Notebook: nanobody designs against an SRPBCC family protein from Rhodobacterales

An aspartate stands out at this site: it begins a run of helix, has acidic neighbours, and lies beside a greasy patch. The target is an SRPBCC family protein from Rhodobacterales, and the binder is a nanobody (VHH) of 120 residues. Every structure and every outcome below comes from computation; nothing here has been measured at the bench.

Target sequence: MTSIAKFSAFAAGLLCATSAWPADFQVKRSLELPSSTPLVWQQIGDFCDIDDWHPKVSSCALKAMDGSLVRVLTTDTGEEVTQKRIAREEGLSYTYKTVSSSLPIEKFTATLSVQPGETLLIEWIANFSSDDPDMESVVVDDIEAGLSAIERILASR

Starting nanobody: QVKLQQSGGGLVQPGGSLRLSCAASESITGTNIMGWYRQAPGNQRELVATITSSGVTNYADSVKGRFTISRDNAKNTVYLQMNNLEPGDTAVYYCNLRVLDFWAPIKNYWGQGTQVTVSS

Structure prediction before any mutation:
Amino acid sequence: MTSIAKFSAFAAGLLCATSAWPADFQVKRSLELPSSTPLVWQQIGDFCDIDDWHPKVSSCALKAMDGSLVRVLTTDTGEEVTQKRIAREEGLSYTYKTVSSSLPIEKFTATLSVQPGETLLIEWIANFSSDDPDMESVVVDDIEAGLSAIERILASR
Amino acid sequence: QVKLQQSGGGLVQPGGSLRLSCAASESITGTNIMGWYRQAPGNQRELVATITSSGVTNYADSVKGRFTISRDNAKNTVYLQMNNLEPGDTAVYYCNLRVLDFWAPIKNYWGQGTQVTVSS
């Protein structure tokens, strides 16, 4: 049985919601750097490094939860977001999920990675479900802003 | 708080034209969608048109070809040009701003409403 989304307008009383089917989304973006770029993962790869490079994150605190590493992020507007690291490949990647969200986003998981090759590739992949089609652009905008910020940090050494 | 100030509207004969305006009290950065909704007495509020911050538009079937949404980012203002008006377009028109940010709850803002009346 598919979910029915309800939309409310500001008026007393009777608002009929339109039905929306949950959809699955994947957002994948990458940043290419010279293969000689030093110390990339050392600068971005710790789970709380995100408060150093992501423009919307003002602080990060690590906690242990059921044998897993969790980060509690405070945003530049004072919101708190909690994310759990669910996998990692040492020196290369980590995968996380969002524990809870105020957005109509479900099953959010993402992987940040560095891939050596002809160029050094930083890749950010997110998978999620939503009954709100605007959520794909929200995730795209966030990932692109984060990768742009990573590029700036690495360029400044 | 962002405030939306609407202007325009009024009484017009069938076949006539009106232009609605809605100005936001401050610049809106990041992903956002501005739009127009309308509500006739005894009916639900319904979508008329939306426009994204990058200029992508969407229209209700009932107004396609007659209404045009546009936006002036320098003035933080959205417009609805309404041509070939019909009595069925009679409603209170509401401006809407939907502000989207991955790290924050969705924020919705509404204008005060503007009456449009189409009658002979």

Residues are numbered sequentially along each chain as shown. The aspartate is target Asp134. In the starting design, binder Ile33 and Leu100 lie against it and Arg98 forms a salt bridge with it and with target Asp132. The rest of the third loop (CDR3) spreads outward. Phe102 sits among target Ile105, Phe108, Val138 and Val139, Trp103 covers a patch from His54 to Val81, Asp101 pairs with Lys56, and Pro105 and Ile106 rest on the loop around Ser102 to Pro104. Each design below is compared with the parent, the best design so far.

1. The first design carries one mutation in CDR1, I33V, made in the starting nanobody. I33V and its consequence for complex formation with the target: a predicted gain. The design becomes the parent. Ile33 packs against target Asp134, while the slightly shorter Val33 only grazes it. The contact therefore gets lighter as the prediction gets better, and the listed contacts don't explain why. One possibility is that a smaller greasy side chain is easier to accommodate beside a charged residue.

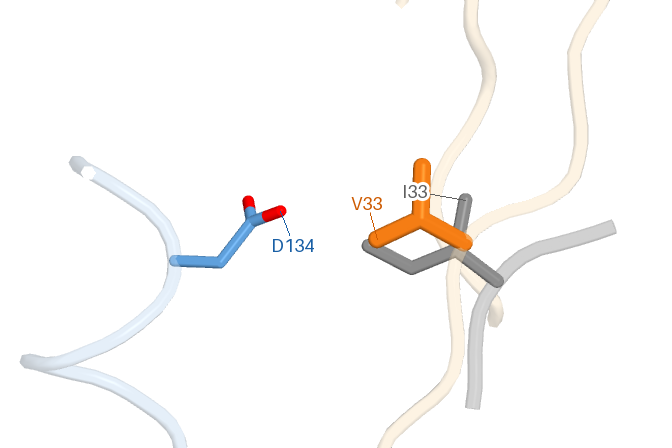
Close-up of I33V near target Asp134, with the old side chain in gray, the new one in orange and the target's residues in blue. Each close-up shows one of several predicted models, with close polar atoms joined by dashes; a bond that most other predictions lack is treated as absent in the text.

2. The next design combines T31V/T52S/N58R, one mutation in CDR1 and two in CDR2. Our model estimated that T31V/T52S/N58R boosted binding, and the triple mutant is the new parent. Thr31 hydrogen-bonds to target Asp141; Val31 gives that up and packs on Ser137 and Asp141 instead. Position 52 has no steady target contact before or after. Asn58 has none either, but Arg58 packs on Pro133 and forms a salt bridge with Asp134. A positive charge facing this acidic stretch is a plausible source of the gain, though the three mutations are not separated here.

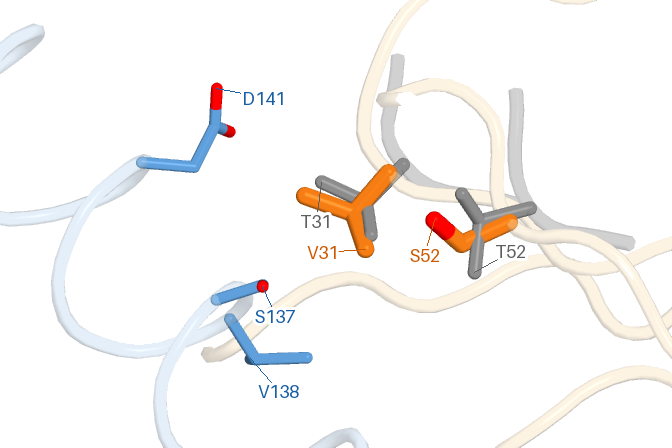
Close-up of T31V and T52S, with target Ser137, Val138 and Asp141 drawn.

3. This design changes CDR1 and CDR3 together: V31R/F102L/I106T. Honestly, the V31R/F102L/I106T mutant looks like a big step backward in the prediction, and the parent stays. Arg31 does gain a salt bridge with target Asp141. Leu102, however, loses the Phe108 and Val138 contacts that Phe102 had, and Thr106 has only a light touch on Pro104 where Ile106 packed on Leu103 and Pro104. Elsewhere, Arg58 loses its salt bridge with Asp134 and Trp103 its hydrogen bond to His54. Less greasy surface in CDR3 may be part of the cost, but the mutations can't be ranked.

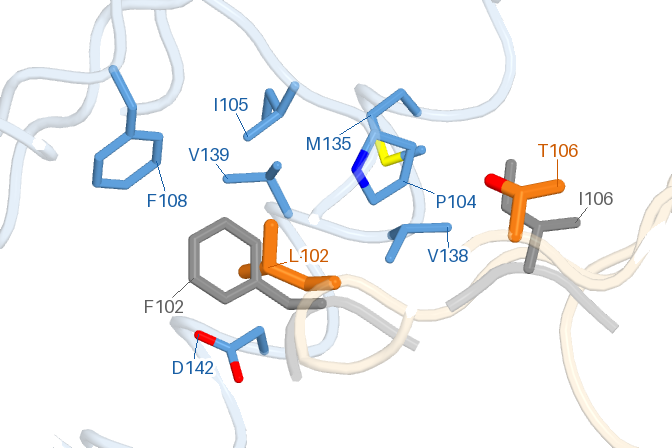
Close-up of F102L and I106T, with target Pro104, Ile105, Phe108, Met135, Val138, Val139 and Asp142 drawn.

4. A single CDR3 mutation follows, L100N. With L100N, the association of this binder with the target seems to deteriorate badly, as modelled, so the mutation is dropped. Leu100 packs on target Asp134 and Val138 in the parent. For the asparagine version the model finds no placement it trusts, so there are no new contacts to read. The likely problem is polarity: an amide is a poor replacement for a greasy side chain against Val138.

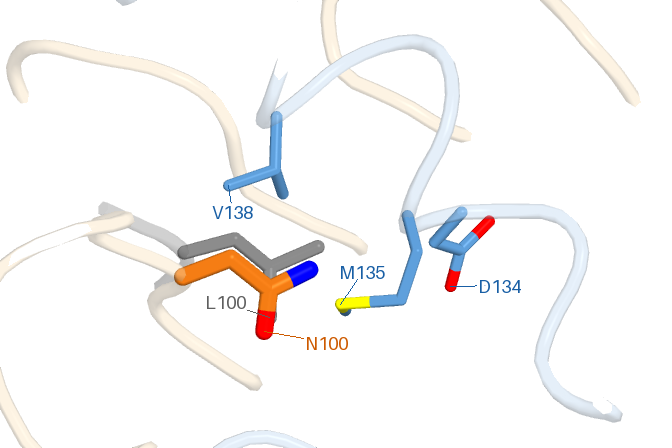
Close-up of L100N, with target Asp134, Met135 and Val138 drawn.

5. The neighbouring position is tested alone with V99L. For V99L, the model expects binding to hold, with no real difference from the parent, which is kept. Neither Val99 nor Leu99 makes a steady contact with the target. That fits the flat result: one greasy side chain replaces another of similar character at a position that does little at the interface.

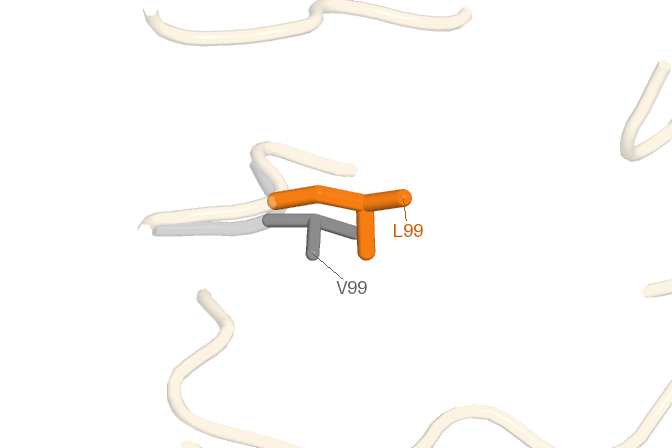
Close-up of V99L, where no target residue is close enough to be drawn.

6. This design joins CDR2 and CDR3 changes, R58N/V99T/L100F. R58N/V99T/L100F and its consequence for complex formation with the target: a large predicted loss. The parent stands. Asn58 has no steady contact, so the packing on target Pro133 and the salt bridge with Asp134 are both gone. Thr99 touches nothing, as Val99 did. Phe100 still packs on Asp134 and Val138 and adds Met135. The missing positive charge could account for some of the loss, but the larger ring at position 100 changes at the same time.

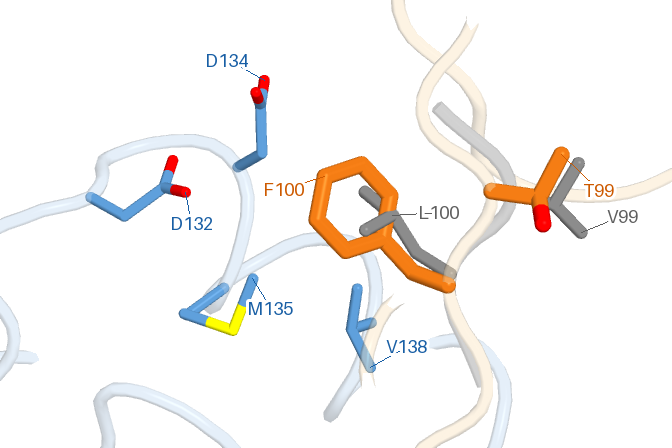
Close-up of L100F and V99T, with target Asp132, Asp134, Met135 and Val138 drawn.

7. Three CDR3 mutations come next, F102Y/A104L/I106T. Our model estimated that F102Y/A104L/I106T diminished binding, a plain loss, and the design is not carried forward. Tyr102 keeps target Val138, Val139 and Asp142 and picks up Leu103, but no longer packs on Ile105 or Phe108. Leu104 packs on Glu79, where Ala104 made only light contact. Thr106 makes no steady contact in place of Ile106. Nearby, Trp103 loses its hydrogen bond to His54 and Pro105 its packing on Ser102. Lost greasy contact probably matters, but no single mutation can be blamed.

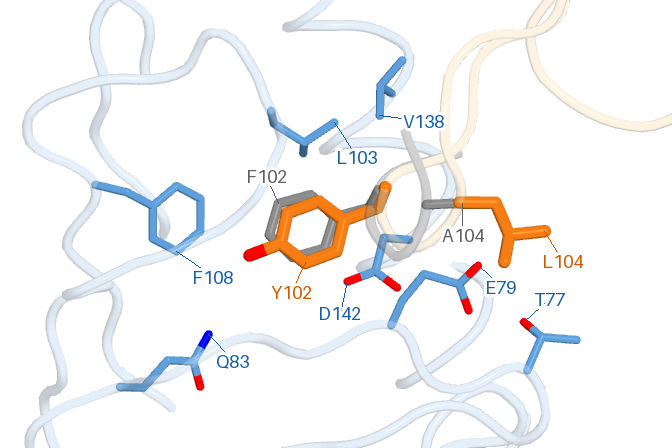
Close-up of F102Y and A104L, with target Thr77, Glu79, Gln83, Leu103, Phe108, Val138 and Asp142 drawn.

8. The tryptophan of CDR3 is replaced alone, W103H. Honestly, the W103H mutant looks like a large step backward by prediction, and Trp103 stays in the parent. Trp103 packs on target His54, Lys56, Val57, Leu73, Thr75, Val81 and Asp142, and hydrogen-bonds to His54 and Asp142. His103 retains packing on only Lys56 and Thr75, plus the hydrogen bond to Asp142. Binder Asp101 also ends up near target Asp76, two like charges close together. The smaller ring most likely covers too little of this broad patch.

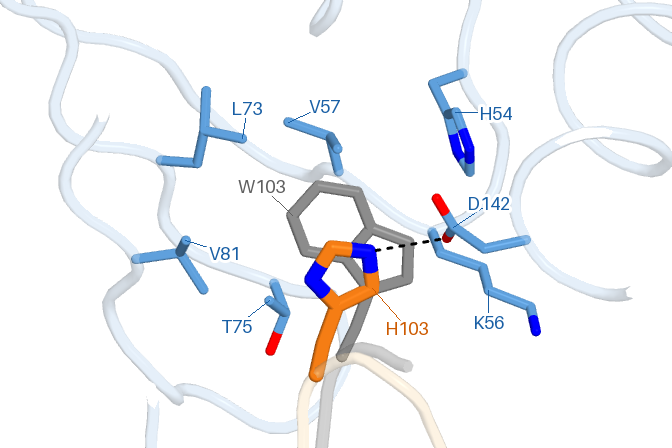
Close-up of W103H, with target His54, Lys56, Val57, Leu73, Thr75, Val81 and Asp142 drawn.

9. The proline near the end of CDR3 is changed in P105Q. With P105Q, the association of this binder with the target seems, in the model, to deteriorate sharply. The parent is unchanged. Pro105 packs on target Glu79 and Ser102, and Gln105 makes only faint contact with either. Phe102 gains packing on Leu103, and the backbone of Trp103 gains a hydrogen bond to Thr75, yet Arg58 loses its salt bridge with Asp134. One reading is that proline's rigidity helps hold the loop, and glutamine is far more flexible.

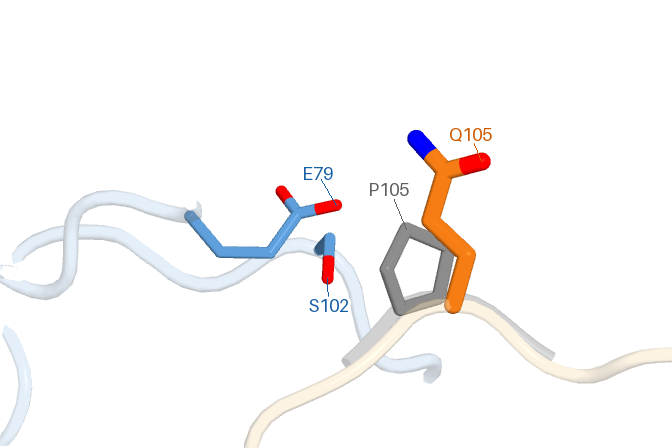
Close-up of P105Q, with target Glu79 and Ser102 drawn.

10. Position 100 is tested again, this time with L100F as the only change. For L100F, the model expects binding to fall, and by a wide margin, so Leu100 is retained. Phe100 packs on target Met135 and Val138 but not on Asp134. At a distance, Arg58 loses its salt bridge with Asp134, and Ile106 loses its packing on Pro104. Since phenylalanine is also greasy, size is the likelier fault here: the larger ring seems to disturb its surroundings. The result also shows that L100F is harmful by itself, which bears on the sixth design.

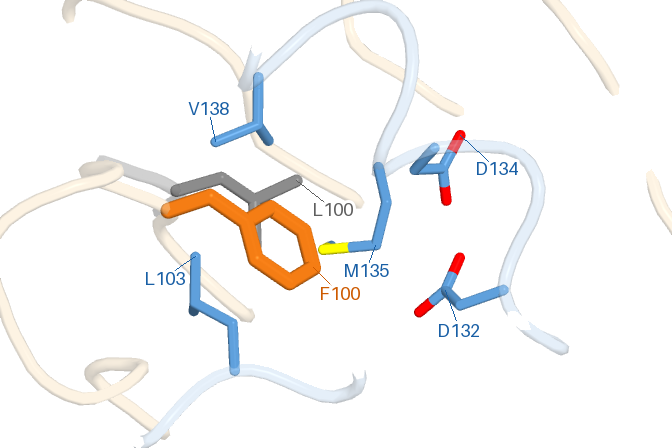
Close-up of L100F, with target Leu103, Asp132, Asp134, Met135 and Val138 drawn.

11. This design spans CDR1 and CDR3 with V33D/A104V/P105R. V33D/A104V/P105R and its consequence for complex formation with the target: a large predicted loss. None of it is kept. In the parent, Val33 packs on target Asp134, Ala104 lightly touches Glu79, Ser102 and Leu103, and Pro105 packs on Glu79 and Ser102. The mutant has no reliable placement, so its contacts can't be compared. Asp33 would put a negative charge where Asp134 already has one, a probable source of repulsion, but the other two mutations may contribute.

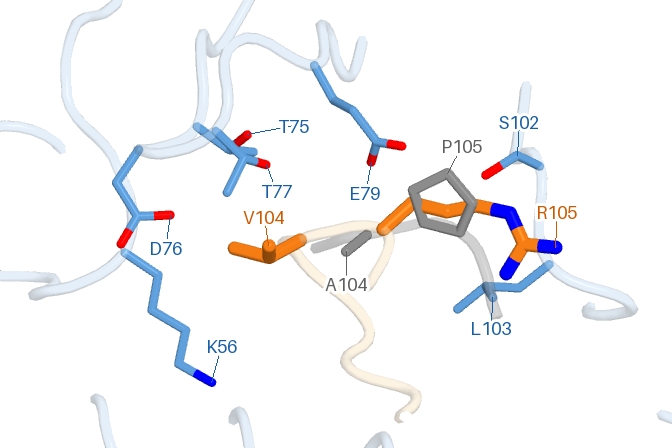
Close-up of A104V and P105R, with target Lys56, Thr75, Asp76, Thr77, Glu79, Ser102 and Leu103 drawn.

12. Three contact residues change at once in R58N/R98Y/W103E. Our model estimated that R58N/R98Y/W103E strongly diminished binding, and the parent remains in place. There, Arg58 pairs with target Asp134, Arg98 with Asp132 and Asp134, and Trp103 covers its wide patch. The model can't position the mutant with confidence. Charge offers a simple inference: two positive side chains facing acids disappear, and a negative one arrives near Asp142. How much each mutation costs is unknown.

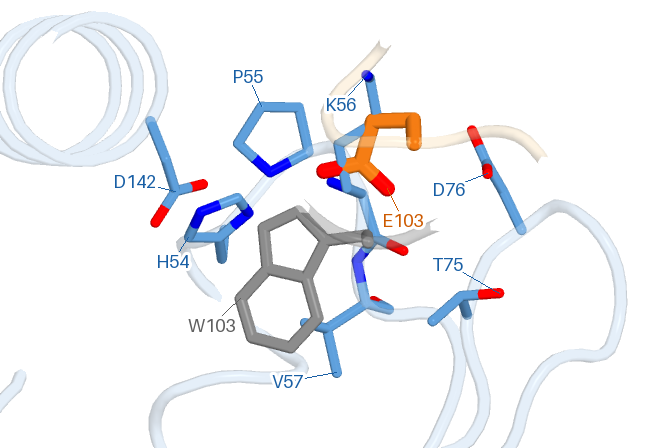
Close-up of W103E, laid onto the earlier design's pose, with target His54, Pro55, Lys56, Val57, Thr75, Asp76 and Asp142 drawn.

13. Phe102 is now changed alone, F102V. Honestly, the F102V mutant looks like a major step backward in the computed ranking, and Phe102 is kept. The phenylalanine packs on target Ile105, Phe108, Val138, Val139 and Asp142. Val102 holds Val138 and Asp142 and adds Leu103, but loses the other three. Leu100 gains a contact with Met135, which doesn't compensate. Valine is greasy too, so the shortfall is probably one of size.

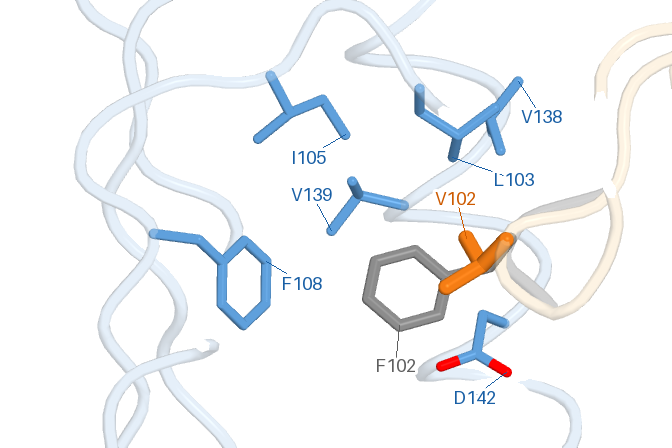
Close-up of F102V, with target Leu103, Ile105, Phe108, Val138, Val139 and Asp142 drawn.

14. Position 105 returns with P105H. With P105H, the association of this binder with the target seems to deteriorate markedly, according to the model, and the proline stays. This is a puzzling one. His105 still packs on target Glu79 and Ser102 and adds a hydrogen bond to Glu79, while Phe102 gains Leu103 and Trp103 gains Ile50. The contacts alone would suggest an improvement, so they don't explain the drop. Losing proline's rigidity remains a possible cause, as with glutamine.

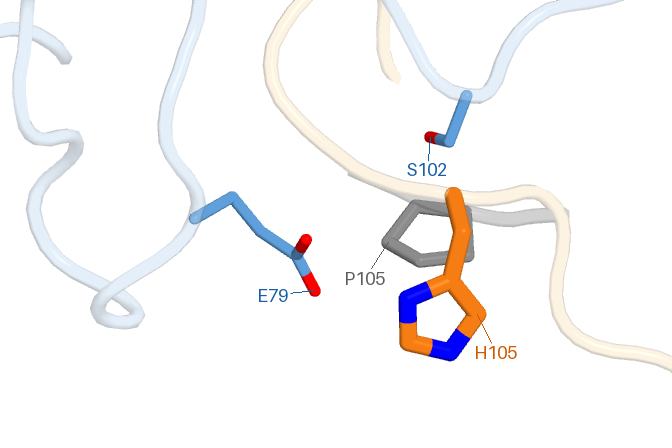
Close-up of P105H, with target Glu79 and Ser102 drawn.

15. The next design alters CDR1 and CDR2 through V31R/S52T/R58N. For V31R/S52T/R58N, the model expects binding to fall a long way, and the parent holds its place. Arg31 packs on target Ser137 and forms a salt bridge with Asp141. Thr52 still has no steady contact. Asn58 loses both Pro133 and the salt bridge with Asp134, and Val33 no longer packs on Asp134. The new charge pair at position 31 evidently doesn't make up for the rest; losing Arg58 is a reasonable suspect, not a proven one.

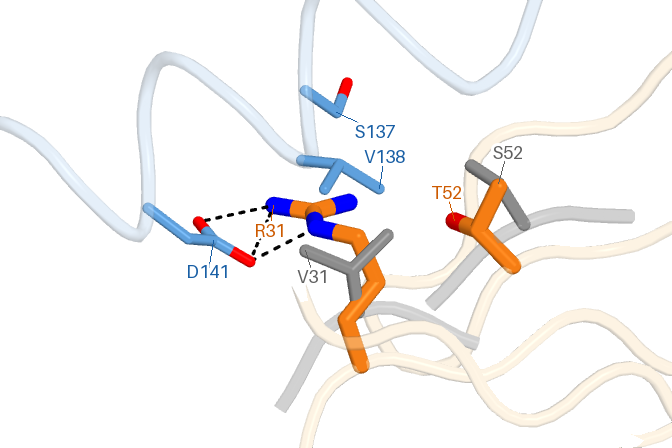
Close-up of V31R and S52T, with target Ser137, Val138 and Asp141 drawn.

16. One more single mutation is made at the greasy centre of CDR3, F102D. F102D and its consequence for complex formation with the target: a large predicted loss. Phe102 stays in the parent. The model offers no dependable placement for Asp102, so only the old contacts can be discussed: Ile105, Phe108, Val138, Val139 and Asp142 on the target. A small, negatively charged side chain suits neither the greasy residues nor the nearby acid, which probably explains the result.

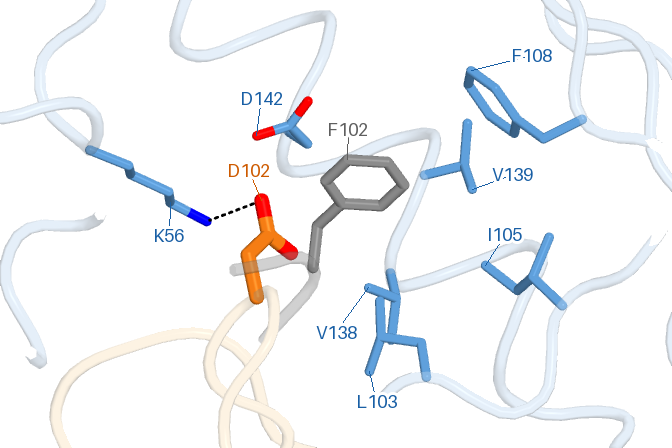
Close-up of F102D, with target Lys56, Leu103, Ile105, Phe108, Val138, Val139 and Asp142 drawn.

17. Three adjacent CDR3 residues change in L100W/D101F/F102Y. Our model estimated that L100W/D101F/F102Y greatly diminished binding, and the parent is retained. In that parent, Leu100 packs on target Asp134 and Val138, Asp101 forms a salt bridge with Lys56, and Phe102 fills the greasy patch. The mutant has no trustworthy placement. Phe101 can't replace the charge pairing with Lys56, and Trp100 is much bulkier than leucine; either could contribute, and the design doesn't separate them.

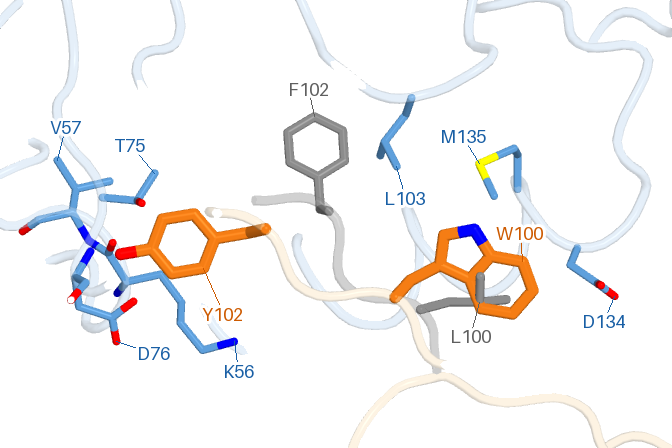
Close-up of F102Y and L100W, laid onto the earlier design's pose, with target Lys56, Val57, Thr75, Asp76, Leu103, Asp134 and Met135 drawn.

The overall best is the second design, which carries I33V/T31V/T52S/N58R relative to the start. It is predicted to bind far better than the starting nanobody, with moderate confidence in its modelled interface.

Final nanobody: QVKLQQSGGGLVQPGGSLRLSCAASESITGVNVMGWYRQAPGNQRELVATISSSGVTRYADSVKGRFTISRDNAKNTVYLQMNNLEPGDTAVYYCNLRVLDFWAPIKNYWGQGTQVTVSS

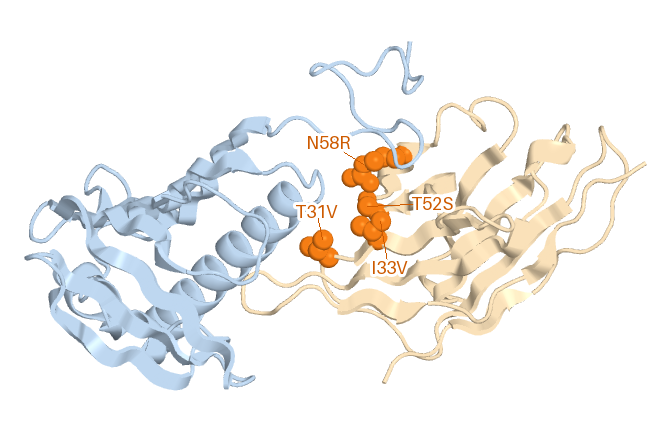
The whole final complex, with the target in pale blue, the binder in pale orange, and the side chains that differ from the start as orange spheres.

What this target wants, as far as the predictions go, is a greasy CDR3 flanked by well-placed charges. Position 102 favors phenylalanine: valine and aspartate fail alone, and leucine and tyrosine appear only in losing combinations. Position 103 favors tryptophan, whose broad surface histidine can't replace. Position 100 favors leucine, since both polar asparagine and larger phenylalanine do badly. Position 105 favors proline, even over a histidine that gains contacts.

Around that core, arginine at 58 and 98 suits the acids at target Asp132 and Asp134, and Asp101 suits Lys56, though these positions were only ever changed in company. Valine is preferred to isoleucine at 33. Valine at 31 belongs to the best design, but its own share is unresolved, and arginine there was tried only within losing combinations. Position 99 accepts leucine at no predicted cost. The predictions favor avoiding smaller or charged replacements at 102, extra bulk at 100, and new negative charge facing the target's aspartates.